The target was a defensin-like cysteine-rich peptide from asterids.

Target sequence (residues cited without a prefix): MQTKYIFALMVLLVLALSSHDANGSLCRSPSQKFKGPCFSDSNCQSVCEGEGFTGGECEGFRRRCFCSKPC

Starting antibody Fv (heavy chain H: and light chain L:, each numbered sequentially): VH: EVQLVESGGGLVQPGRSLRLSCAASGFTFSSYIMHWVRQAPGKGLEWVSGIMKDENESGYADSVKGRFTISRDNAKNSLYLQMNSLRAEDTALYYCAKPLGTSSKHGGIFGVWGQGTMVTVSS VL: DIQMTQSPSSVSASVGDRVTITCRATQGILNKLAWYQQKPGKAPKLLIYAASTLQSGVPSRFSGSGSGTDFTLTISSLQPEDFATYYCQQTLIGPFTFGGGTKVEIK

All structures were computed, and each effect reflects a predicted interface score rather than a measurement.

## Mutant 1

H:S104→T with L:G94→N was far inferior by the score to the starting design, the initial reference. In CDR-H3, H:S104 had hydrogen-bonded to target S40 and S42, while L:G94 in CDR-L3 had formed a backbone hydrogen bond with P37. The mutant could not be placed reliably, so crowding by either larger side chain remained a conjecture.

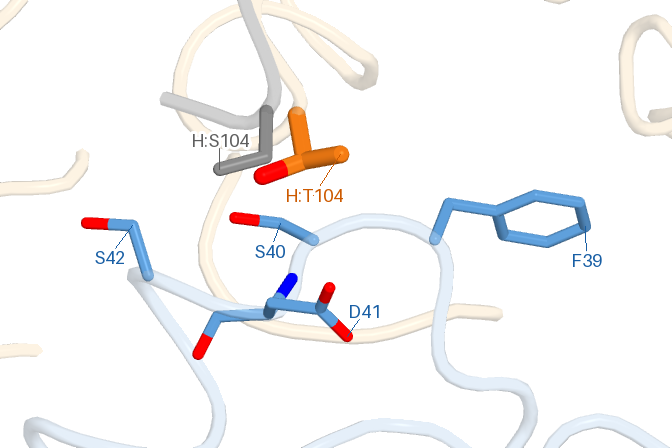
H:S104→T overlaid on the reference pose near target F39, S40, D41 and S42, with the old side chain gray, the new one orange and the target blue. Here and below, any dashes link polar atoms that lie close in one sampled model; only those that persist from model to model count as bonds in the text.

## Mutant 2

The pair H:E57→P and L:L92→F was predicted to bind much worse. H:E57 in CDR-H2 had formed a salt bridge with R63, and L:L92 had rested against N43 and V47. Proline removed the charge and may have strained the loop, but no dependable complex emerged.

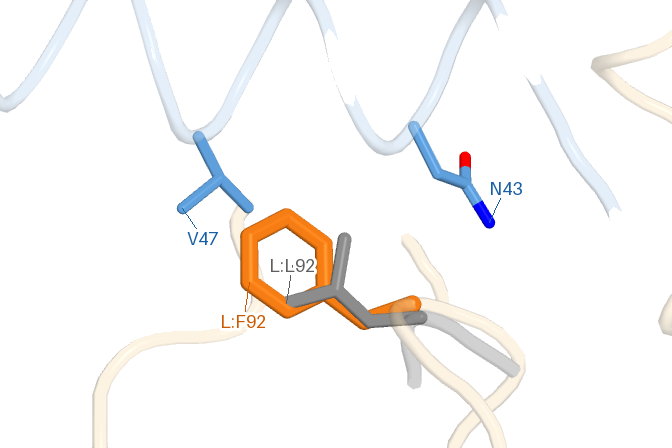
L:L92→F overlaid on the reference pose beside target N43 and V47.

## Mutant 3

Swapping H:I33→M and L:P95→G left the score essentially unchanged, and neither was kept. Methionine in CDR-H1 packed against F39, which isoleucine had only grazed, while L:95 stayed at the fringe of P37. The added hydrophobic contact brought no net gain.

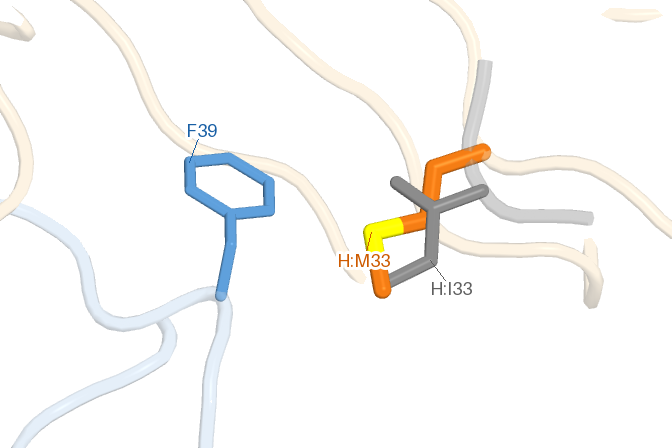
H:I33→M next to target F39.

## Mutant 4

With H:I33→Y and L:L92→F, the antibody was expected to be a weaker binder. Both swaps introduced aromatic rings where aliphatic side chains had lain, near F39 and against N43 and V47 respectively. Excess bulk was plausible, although the binding mode was unresolved.

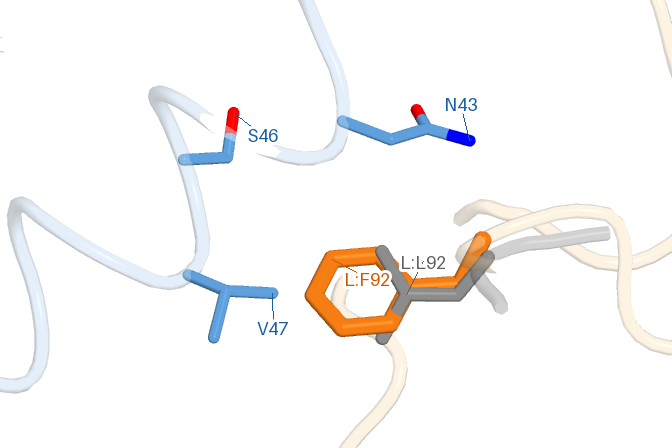
L:L92→F superimposed on the reference pose near target N43, S46 and V47.

## Mutant 5

H:G59→L plus L:F96→S scored as far inferior. H:G59 had sat just beside P37 and F39, perhaps leaving little room for leucine, and serine removed the ring that L:F96 had laid against F39. Either could have disrupted this hydrophobic site; the mutant's placement was uncertain.

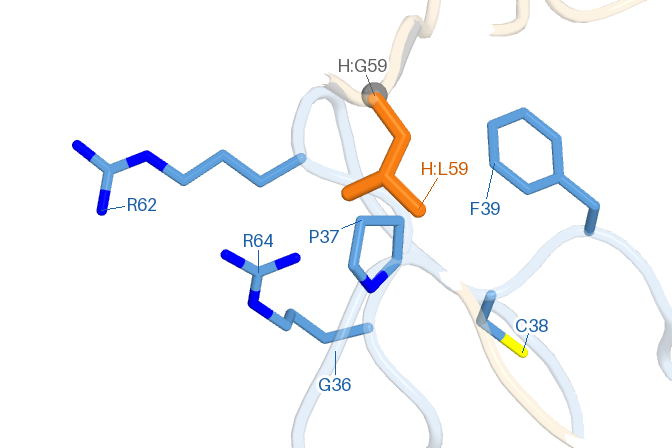
H:G59→L overlaid on the reference pose near target P37, C38 and F39.

## Mutant 6

Three CDR-H2 swaps, H:M52→Q, H:E57→I and H:S58→F, were predicted to make binding much worse. They made the contact of H:M52 with F39 and R63 more polar, removed the salt bridge and added bulk near F61. Without a trustworthy structure, their effects could not be traced.

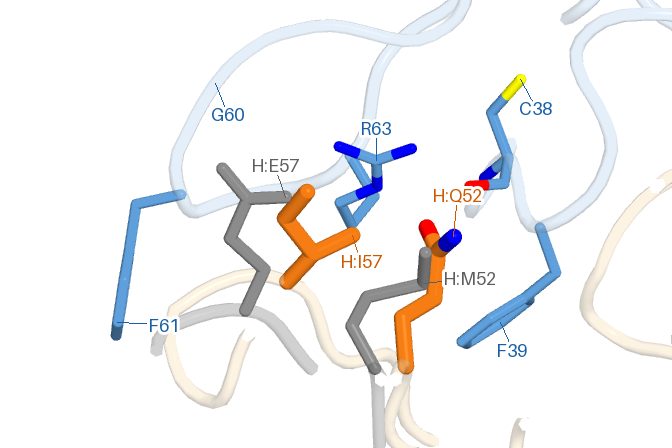
H:E57→I and H:M52→Q overlaid on the reference pose near target F39, F61 and R63.

## Mutant 7

H:E57→K with H:S104→D was far superior by the score and became the reference. H:D104 kept the S40 contacts and added hydrogen bonds to the D41 backbone and to S42, consistent with a carboxylate capping the start of the target's helix. H:K57 gave up the salt bridge but still packed against R63. Elsewhere, L:Q27 gained a bond to the K33 backbone. The new bonds may have outweighed two like-charge pairings, H:K57 with R63 and H:D104 with D41, though neither swap was tested alone.

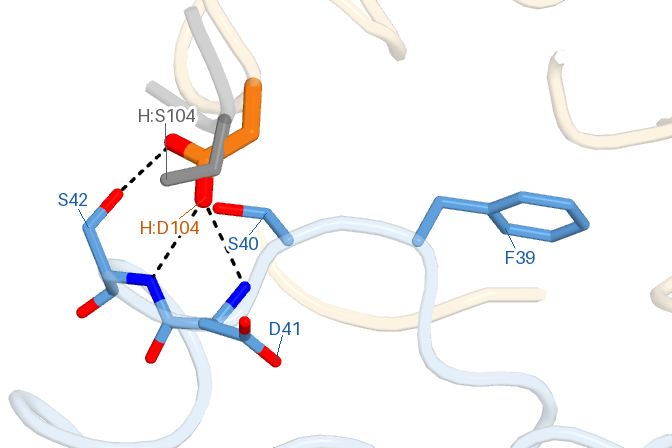
H:S104→D beside target F39, S40, D41 and S42.

## Mutant 8

Combining H:P99→A, H:D104→S and L:L92→F gave an expected weaker binder than mutant 7. H:S104 held only its backbone bond to S40, losing the bonds to D41 and S42. L:F92 additionally reached S46, and H:99 stayed off the target. This supported a role for the aspartate without isolating it.

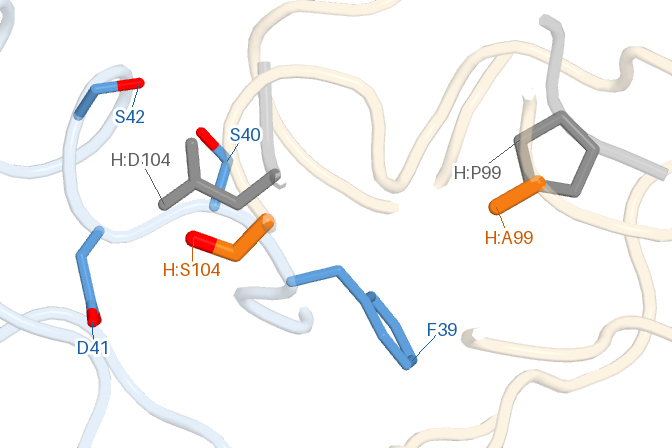
H:D104→S and H:P99→A with target F39, S40, D41 and S42.

## Mutant 9

Binding was predicted to worsen with H:K57→R, H:S58→Y and L:I93→V. Arginine met R63 much as lysine had, and valine retained F34 while adding G36. However, H:Y58 lost the backbone hydrogen bond that serine had made with F61, and framework residue H:W47 left P37. These losses offered the likeliest explanation.

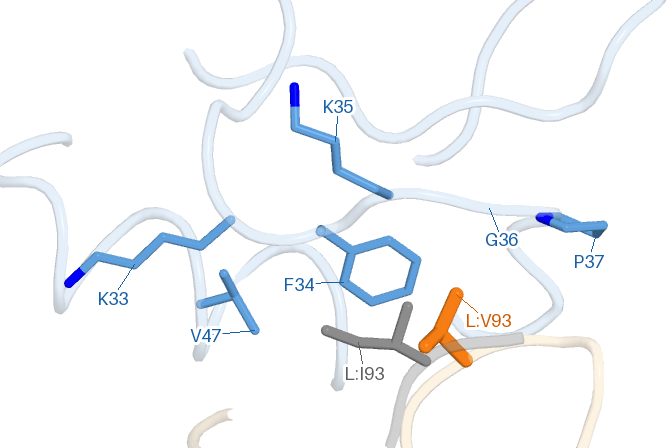
L:I93→V near target F34, G36, P37 and V47.

## Mutant 10

The mutant carrying H:I51→Y, H:N56→Q and L:T91→G was far inferior by the score. H:Y51 lost isoleucine's marginal contact with F39, H:Q56 packed against F61, and L:G91 kept the backbone bond to N43. H:W47 again left P37, but other contacts were gained, so the interface did not explain so large a drop.

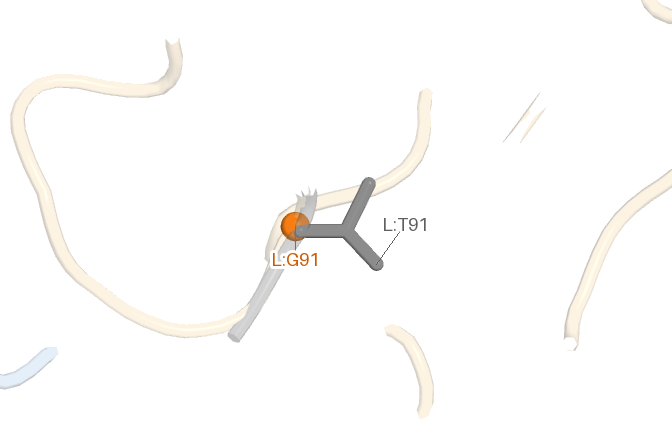
L:T91→G, with no target residue close enough to be drawn.

## Mutant 11

H:K105→P and H:G107→A, both in CDR-H3, yielded an expected stronger binder, which became the reference. H:A107 packed against F39, where glycine had made no lasting contact. H:P105, like lysine, only skirted S40 and S42, but H:D104 gained a further bond to S40 and contact with D41. The L:Q27 bond to K33 was lost. Both swaps restricted backbone freedom and may have steadied the loop.

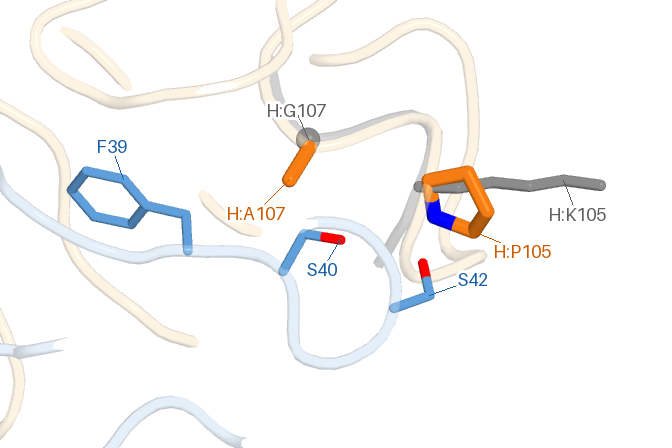
H:K105→P and H:G107→A near target F39, S40 and S42.

## Mutant 12

L:I93→E together with L:G94→A was predicted to bind much worse than mutant 11. Glutamate kept isoleucine's contact with F34 but lost V47. Alanine pressed against P37 and F39 without glycine's backbone bond to P37. H:W47 also lost P37, and H:M52 lost R63, suggesting that even a methyl group at L:94 might displace the target.

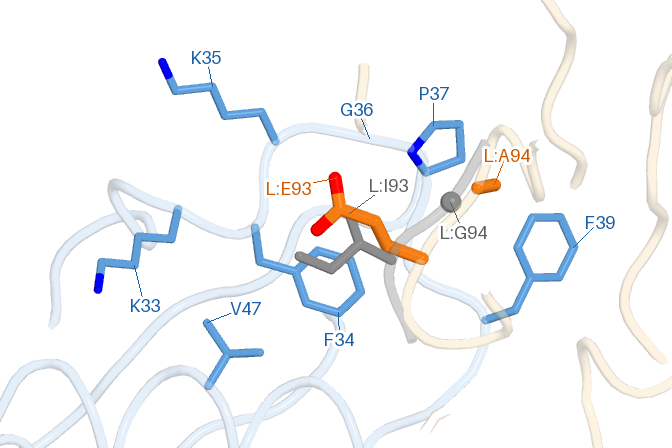
L:I93→E and L:G94→A near target F34, P37, F39 and V47.

## Mutant 13

A much weaker binder was expected from H:I51→P, L:K32→R and L:G94→K. H:I51 had been marginal to F39, L:K32 in CDR-L1 had hydrogen-bonded to N43, and L:G94 had bonded to P37. No reliable structure resulted, but the outcome again fitted a lack of space at L:94.

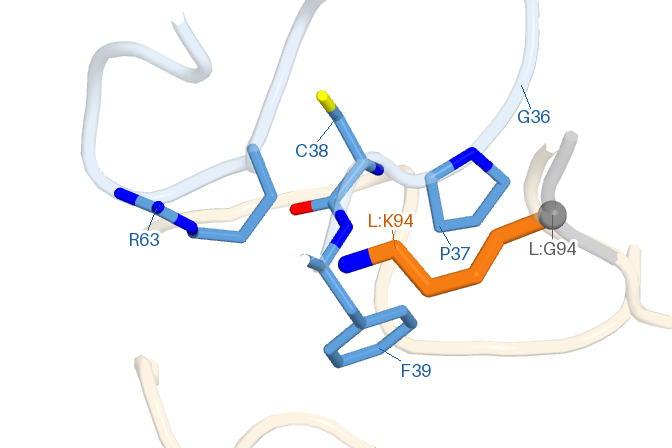
L:G94→K overlaid on the reference pose near target P37, F39 and R63.

## Mutant 14

By the score, H:G50→S, H:G59→I and L:I93→P made a far inferior combination. Both glycines had bordered F39, and L:I93 had packed against F34 and V47. The swaps may have crowded F39 or distorted CDR-L3, although the mutant's position on the target was undetermined.

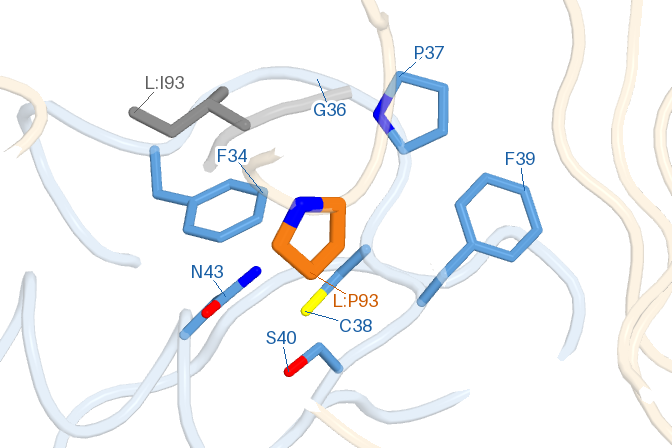
L:I93→P overlaid on the reference pose near target F34, G36, P37 and N43.

## Mutant 15

H:E55→P, L:T91→N and L:F96→Y were together predicted to bind better and were retained. H:55 remained off the target, L:N91 preserved the backbone bond to N43, and L:Y96 packed against F39 as phenylalanine had. The unchanged contacts left the gain unexplained; proline may have stiffened CDR-H2.

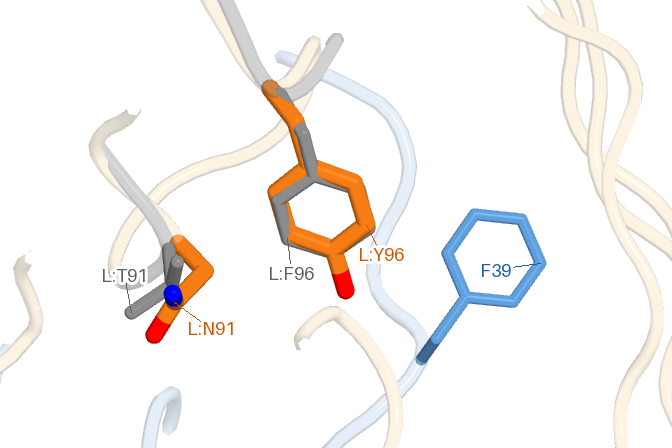
L:T91→N and L:F96→Y with target F39.

## Final design and target preferences

Mutant 15 was the best design, with a confidently modelled interface, and was predicted to bind far better than the start. It carried H:E55→P, H:E57→K, H:S104→D, H:K105→P, H:G107→A, L:T91→N and L:F96→Y.

Final sequence: VH: EVQLVESGGGLVQPGRSLRLSCAASGFTFSSYIMHWVRQAPGKGLEWVSGIMKDPNKSGYADSVKGRFTISRDNAKNSLYLQMNSLRAEDTALYYCAKPLGTSDPHAGIFGVWGQGTMVTVSS VL: DIQMTQSPSSVSASVGDRVTITCRATQGILNKLAWYQQKPGKAPKLLIYAASTLQSGVPSRFSGSGSGTDFTLTISSLQPEDFATYYCQQNLIGPYTFGGGTKVEIK

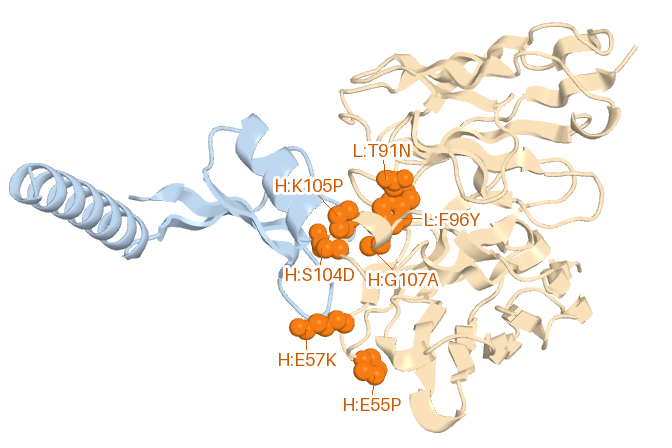
The final complex, with the target pale blue, the antibody pale orange and side chains differing from the start as orange spheres.

Because swaps always came in groups, preferences at single positions remained inferences. The predictions favored a hydrophobic enclosure for target F39, built from H:I33, H:W47, H:M52, a small H:A107 and an aromatic ring at L:96. At S40 to S42 they favored aspartate at H:104 as a hydrogen-bond acceptor. N43 was held by L:K32 and the backbones of L:91 and L:92, while aliphatic L:L92 and L:I93 covered V47 and F34. At F61 and R63, packing by H:K57 and the backbone bond from H:S58 were favored, and a salt bridge was dispensable.

The predictions argued against combinations that replaced glycine at L:94 or H:59, put aromatic rings at H:58 or L:92, or substituted H:I51 or L:I93.